The target is a DUF4468 domain-containing protein from Ignavibacteria, or possibly one domain of it. Its binding site spans strands rich in tyrosines and aliphatic side chains, bordered by loops that mix hydrophobic and charged residues.

Target sequence: MKTFFSLFFFATLAFAQSENWIPVYSDEDKSAYINVTGLNAYQEGDIFVWIQEEYSNALQMEEIDEKIYKVKSYYMISKELKRYSLLDVIYYDEDSNVVKSYSYEHKYDKPEFKYSSPILKNTDMEKILAKCLEVIGNTKP

The starting design is a 77-residue, three-helix minibinder: SSKDKKELYLQIAYLTVMGAITLMEKYGVKDKELKKEVKKLYEELIELQESDEDNIEELKKIIKELKKIIKKLKEEN

The predicted pose of the binder on its target:
């Protein structure tokens, strides 16, 4: 019986180490974070990163009955081309329950569709890329 | 804010247009007018993304048009 409690304890610790959010930017309307777990293992190629945005005031969209307080988004970023694509998004209510998610299967590799959006100056995505590169640079020998 | 709300509509619009494109490739769609229409909607989406204006209603229109195309593609295949 006593070994049962030890197994639960170790599983909890392993789970906690997989989540590491650091701030990227904030203003009076929202705060944004990136998850650095995948970035710490980055070697080369496209950057894959989860972004979390938390809103001070709920957002209401016609397509979603619930109010949205938090959004998690998964991006694929080309640092070389300064372009990106949104791969997945999850919308959350005030209690962090999932109210809606959108996901797309990402097997499409034609260049003109692989990176749908440019990273423009003075945008949130420019700040996100800069923070990702900072993290990647800090973890390299 | 209105800017944050626009960003959420941009996310949905982008994922919807990529869904339509993928279905057209999966089904081997050869309809040139349909392909041109989807490409035009994608280009309009990019222009709305680059604009500083509050264009949420235009984004909603793009989403609705793309959902109609997706529904038609699924019904025909």
């Amino acid at each position: 019986m006593k070994t049962f409690f030890s197994l639960f304890f170790f599983a909890t610790l392993a789970f906690a180490q997989s989540e590491n959010w650091i701030p990227v930017y904030s203003d009076e309307d929202k705060s944004a974070y990136i998850n650095v777990t995948g970035l710490n293992a980055y070697q080369e190629g496209d950057i894959f990163v989860w972004i979390q945005e938390e809103y001070s005031n709920a957002l209401q969209m016609e397509e979603i009955d619930e109010k949205i307080y938090k959004v998690k988004s998964y991006y694929m970023i080309s640092k070389e081309l300064k372009r990106y694509s949104l791969l997945d998004v999850i919308y959350y209510d005030e209690d962090s329950n999932v109210v809606k998610s959108y996901s797309y299967e990402h097997k499409y590799d034609k260049p003109e569709f692989k990176y749908s959006s440019p990273i423009l100056k003075n945008t949130d995505m420019e700040k996100i890329l800069a923070k990702c590169l900072e993290v990647i640079g800090n973890t390299k020998p | 804010s209105s800017k944050d709300k626009k960003e959420l509509y941009l996310q949905i619009a982008y994922l919807t247009v990529m869904g339509a494109i993928t279905l057209m490739e999966k089904y081997g769609v050869k309809d040139k007018e349909l392909k041109k229409e989807v490409k035009k909607l994608y280009e309009e989406l990019i222009e709305l993304q680059e604009s500083d204006e509050d264009n949420i209603e235009e984004l909603k229109k793009i989403i609705k048009e793309l959902k109609k195309i997706i529904k038609k593609l699924k019904e025909e295949n």

All structures and binding changes here are computed predictions, not experimental observations. Each trial mutates the reference, meaning the best binder so far.

## Trial 1: D4N/Y9K/G19E/K60E

Binder Asp4 and Lys60 form salt bridges with target Lys30 and Glu62, binder Tyr9 contacts the target's Met61–Glu63 stretch, and binder Gly19 has no steady partner. Predicted affinity is essentially unchanged, so the reference stays. Asn4 hydrogen-bonds to target Lys30, Lys9 pairs with target Glu63, and Glu19 grazes target Tyr104. Placing Glu60 beside two target glutamates may offset any benefit.

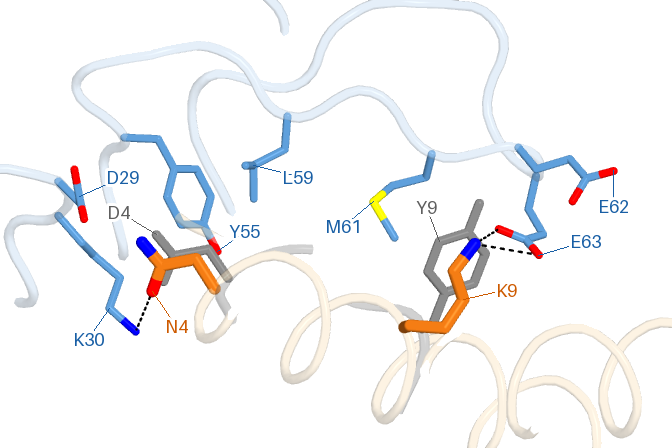
D4N and Y9K near target Lys30 and Glu63, with old side chains gray, new ones orange and target residues blue. Dashes in these pictures mark polar contacts in a single prediction; the discussion ignores those that don't recur across predictions.

## Trial 2: D4Q/L15Y/E25Q/I46L

Binder Leu15 rests on target Leu86, Val89 and Tyr102. Binder Asp4 and Glu25 pair with target Lys30 and Lys110, while Ile46 brushes target Ser116. Predicted affinity decreases sharply. Both salt bridges disappear, Tyr15 lies against target Tyr102 and Tyr104, and Leu46 remains peripheral. Lost charge pairing and altered packing could both contribute.

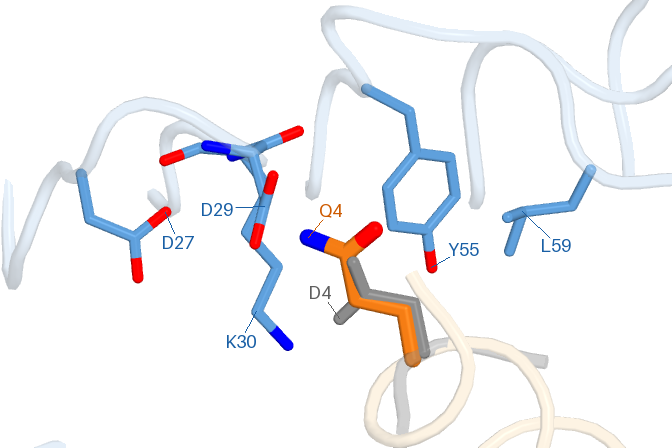
D4Q beside target Asp29, Lys30 and Leu59.

## Trial 3: S1F/Y9H/L15I/K64E

Binder Tyr9 hydrogen-bonds to the target's acidic loop and Leu15 sits on its strands, whereas Ser1 and Lys64 hardly reach the target. The variant is far inferior by the score. It cannot be placed reliably on the target, so contacts cannot identify the cause.

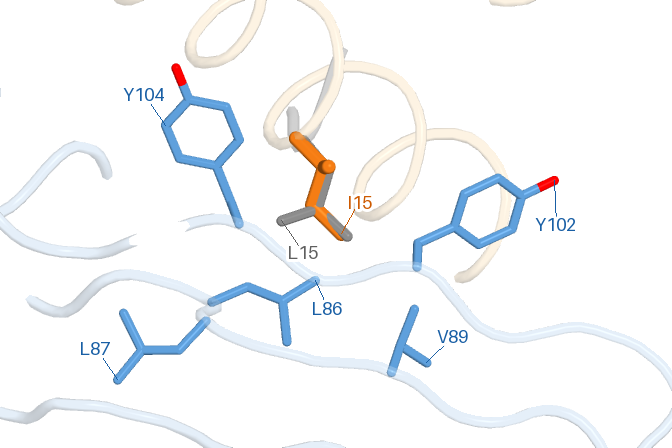
L15I overlaid on the reference pose, near target Leu86, Val89 and Tyr102.

## Trial 4: L8V/I12Y/T22I/K64Y

Binder Leu8 and Ile12 share target Met61 and Tyr91, while binder Thr22 and Lys64 skim target Tyr104 and Glu62. Predicted affinity decreases greatly, and no dependable binding mode emerges. Shrinking one central side chain while enlarging its neighbor may spoil the fit, though neither change is isolated here.

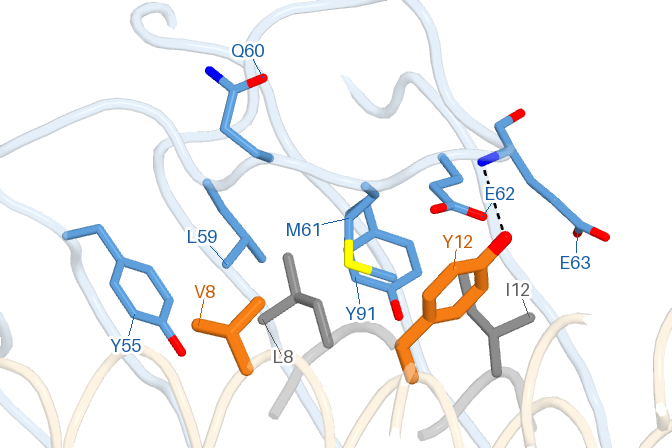
L8V and I12Y near target Met61 and Tyr91.

## Trial 5: L8Y

Binder Leu8 occupies a pocket formed by target Leu59, Met61, Ile68, Val71 and Tyr91. Tyrosine is far inferior by the score and leaves the binder's placement uncertain. Its rigid ring and polar hydroxyl probably suit this hydrophobic pocket poorly.

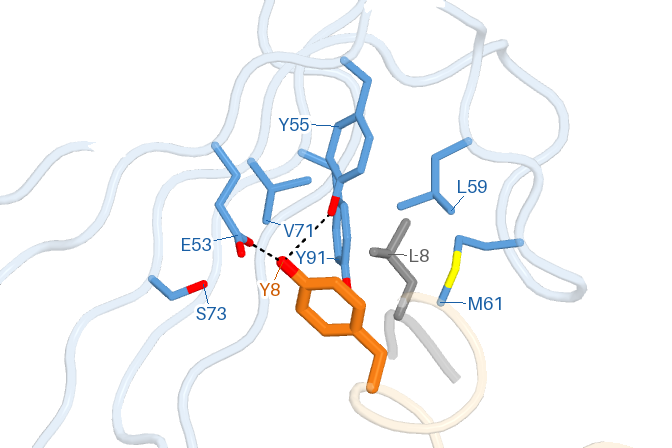
L8Y among target Leu59, Met61, Val71 and Tyr91.

## Trial 6: L8F

Binder Leu8, in that same pocket, now becomes a ring without a hydroxyl. Predicted affinity decreases steeply. Phe8 touches target Met61, Ile64 and Tyr91, and the binder loses hydrogen bonds to the backbone of target Gln60 and Glu62. Ring bulk or shape therefore seems troublesome even without polarity.

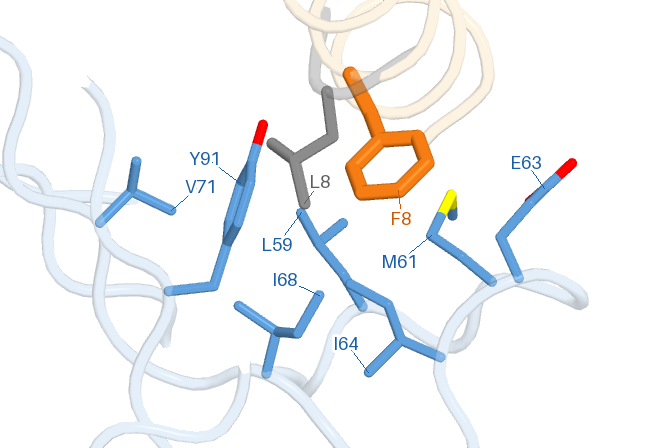
L8F with target Met61, Ile64 and Tyr91.

## Trial 7: L8V

This mutation shortens the binder's pocket-filling Leu8 while keeping it aliphatic. The result is inferior by the score. Val8 retains target Met61 and Tyr91 but misses the rest of the pocket. Valine appears too short, although it costs less than either ring.

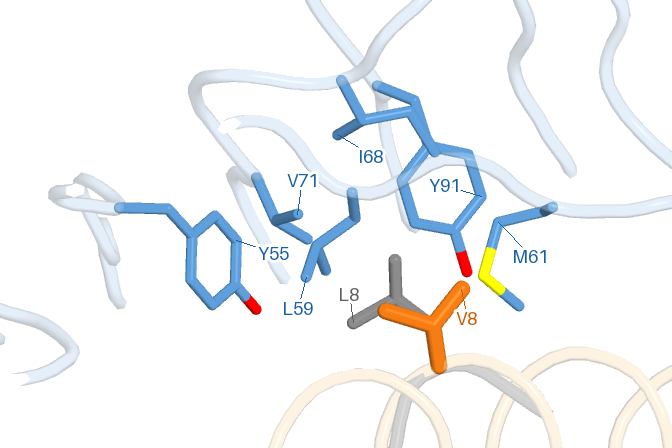
L8V facing target Leu59, Met61, Ile68 and Tyr91.

## Trial 8: E7Q

Binder Glu7 makes only glancing contact with target Tyr75. With glutamine, predicted affinity increases, and this variant becomes the reference. Gln7 hydrogen-bonds to target Glu53. The likely explanation is that an amide can donate a hydrogen bond to a carboxylate that would repel glutamate.

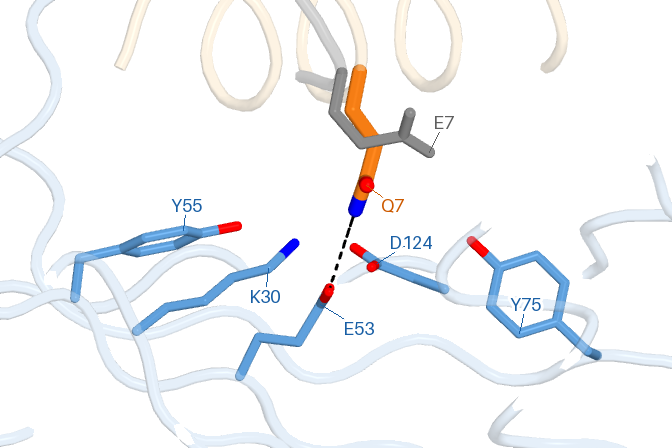
E7Q near target Lys30, Glu53 and Tyr75.

## Trial 9: M18T

Binder Met18 leans against target Phe113. Threonine decreases predicted affinity. Thr18 merely brushes target Tyr108, suggesting that a short, polar side chain cannot replace methionine's flexible hydrophobic reach.

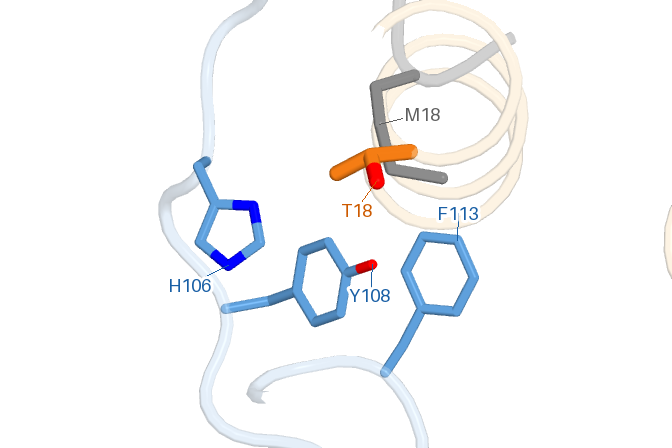
M18T near target Tyr108 and Phe113.

## Trial 10: Y14Q

Binder Tyr14 lies against target Leu86 and Ser116, hydrogen-bonding to the latter. The variant is about level by the score and is not kept. Gln14 hydrogen-bonds to target Tyr84 and Ser117, which may compensate for the lost ring contacts.

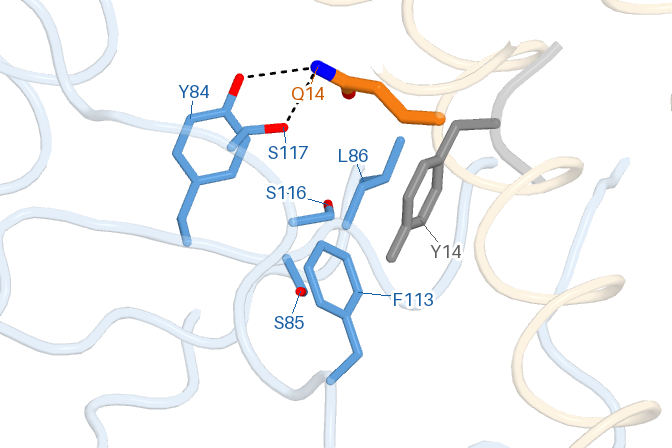
Y14Q with target Tyr84, Leu86, Ser116 and Ser117.

## Trial 11: I12V/L15I/E25D

Binder Ile12 touches target Met61, Tyr91 and Tyr102. Binder Leu15 spans target Leu86–Val89, Tyr102 and Tyr104, and binder Glu25 pairs with target Lys110. Predicted affinity increases, and all three mutations enter the reference.

Val12 keeps the same partners, Asp25 keeps the salt bridge, and Ile15 trades target Asp88 and Val89 for Ser103. These conservative changes may seat the helix better together. L15I also appeared in trial 3, so it is evidently acceptable in at least some combinations.

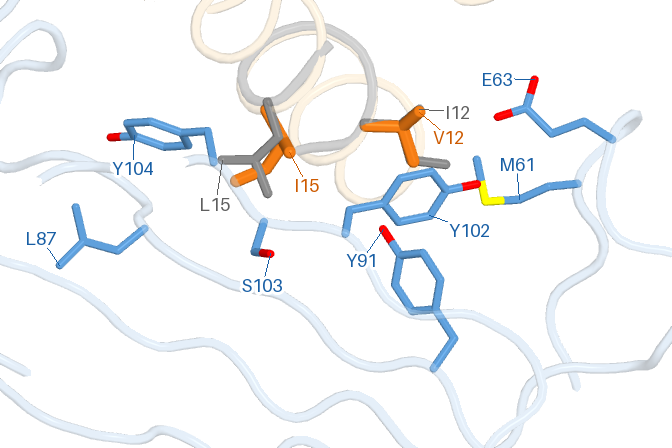
L15I and I12V against target Met61, Tyr91, Tyr102 and Tyr104.

## Trial 12: Y9N/Q49G/E50Q/I63L

Binder Tyr9 contacts target Met61 and the Glu62 backbone, and binder Gln49 hydrogen-bonds to target Tyr84 and Ser117. Binder Glu50 touches target Pro118, while Ile63 grazes target Glu63. This combination is inferior by the score. The binder shifts, with Asn9 and Gly49 scarcely engaged, Gln50 on target Leu120 and Leu63 out of contact. Shortening side chains on two helices plausibly loosens the fit.

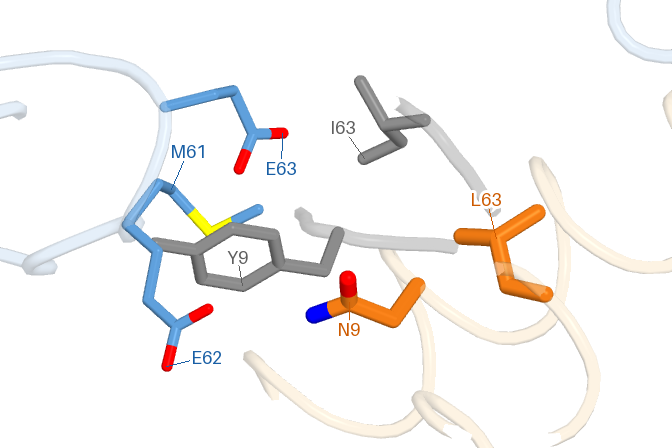
Y9N and I63L near target Met61, Glu62 and Glu63.

## Trial 13: S1F/Y42V/Q49T

Binder Ser1 is peripheral, Tyr42 rests on target Phe113 and Ser116, and binder Gln49 bonds to target Tyr84 and Ser117. A large decrease in predicted affinity follows. The binder docks differently, with Phe1 free, Val42 on target Phe113 and Thr49 on target Pro118. Reduced support from the second helix may be responsible.

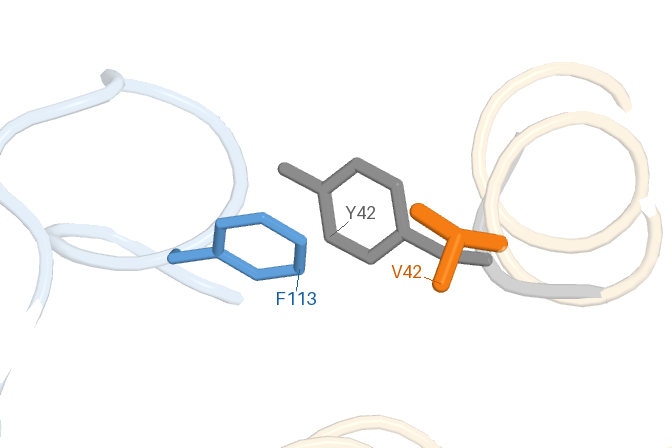
Y42V near target Phe113, with the old binder superimposed on the new pose.

## Trial 14: I15W

Binder Ile15 nestles among target Leu86, Leu87 and Tyr102–Tyr104. Tryptophan is far inferior by the score. It retains only target Tyr102 and Tyr104, just as tyrosine did in trial 2, and binder Val12 loses target Tyr91. A large ring probably cannot settle against the strands as a compact aliphatic group does.

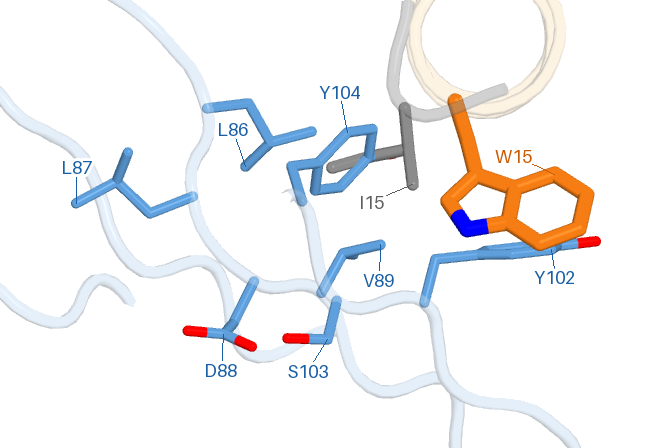
I15W beside target Leu86, Tyr102 and Tyr104.

## Trial 15: D25E

Binder Asp25, paired with target Lys110, reverts to glutamate. Predicted affinity decreases. Glu25 preserves the salt bridge and reaches target Tyr108, but binder Ile15 and Thr22 lose contacts. The shorter acid may let the helix sit more snugly in this background.

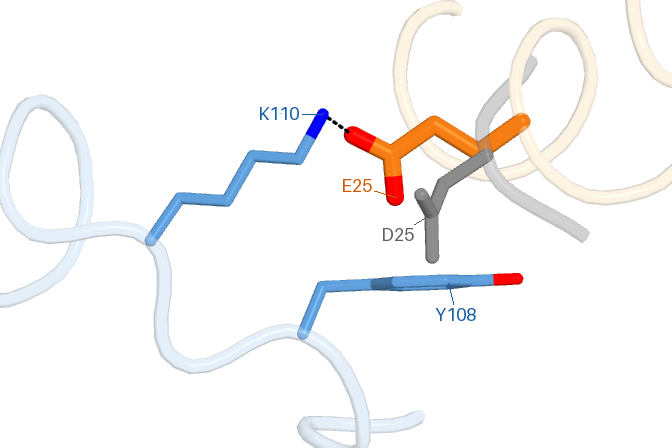
D25E with target Tyr108 and Lys110.

## Trial 16: I21R/D25E/Y42F/Q49L

Binder Ile21 and Tyr42 both touch target Phe113, binder Asp25 pairs with target Lys110, and binder Gln49 bonds to target Tyr84 and Ser117. The variant is superior by the score and becomes the reference.

Arg21 and Glu25 lie against target Phe113, Phe42 against target Ser116, and Leu49 against target Pro118. Binder Lys26 also reaches target Glu105. New packing, such as leucine on the nonpolar proline ring, may outweigh the lost polar bonds. No single mutation can be credited, and D25E was unfavorable alone.

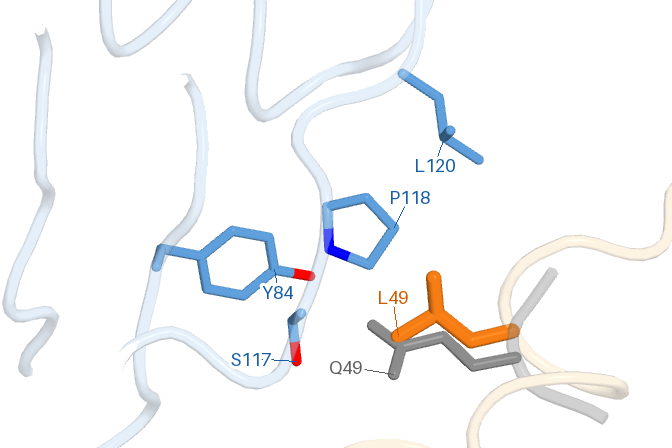
Q49L near target Tyr84, Ser117 and Pro118.

## Trial 17: Q7F/Y9F/Q11S/K60N

Binder Gln7 hydrogen-bonds to target Lys30 and Glu53, and binder Gln11 to target Ser73, Tyr75 and Tyr91. Binder Tyr9 and Lys60 both engage target Glu62. Predicted affinity decreases dramatically, leaving no trustworthy model of the complex. Removing these polar interactions together is a plausible cause.

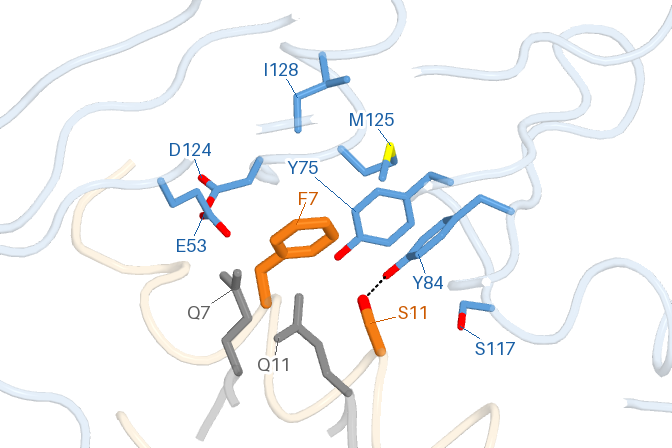
Q7F and Q11S near target Glu53, Tyr75 and Tyr84.

## The resulting design

The best design comes from trial 16 and is far superior to the start by the score. It carries E7Q/I12V/L15I/I21R/Y42F/Q49L, with position 25 back at glutamate.

Final sequence: SSKDKKQLYLQVAYITVMGARTLMEKYGVKDKELKKEVKKLFEELIELLESDEDNIEELKKIIKELKKIIKKLKEEN

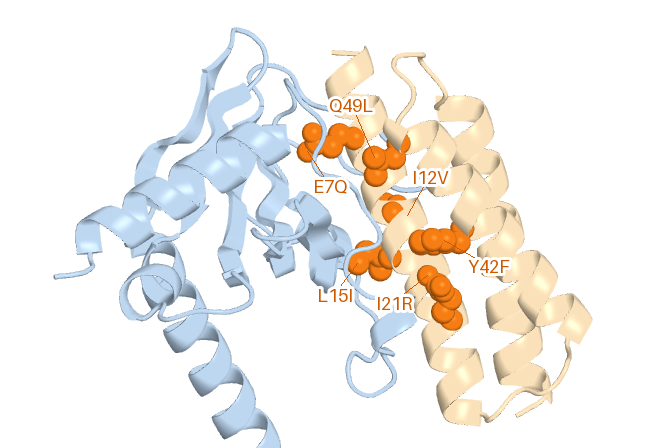
The final complex, with the target pale blue, the binder pale orange and side chains that differ from the start as orange spheres.

## What this target wants

The predictions favor a first helix with closely fitted aliphatic side chains: leucine at binder position 8, and valine at 12 together with isoleucine at 15. Around that core, they favor glutamine at 7 facing target Glu53 and methionine at 18 reaching target Phe113. The best binder also retains the polar contacts of its Asp4, Tyr9, Gln11 and Lys60, though none was tested alone.

Elsewhere there is more freedom. Binder position 14 accepts tyrosine or glutamine, and 25 prefers aspartate in the only direct comparison. Arg21, Phe42 and Leu49 are favored as a group alongside Glu25.

The predictions argue against aromatic rings at 8 or 15 and shorter side chains at 8 or 18. They also disfavor stripping several polar contacts at once without adding packing in return.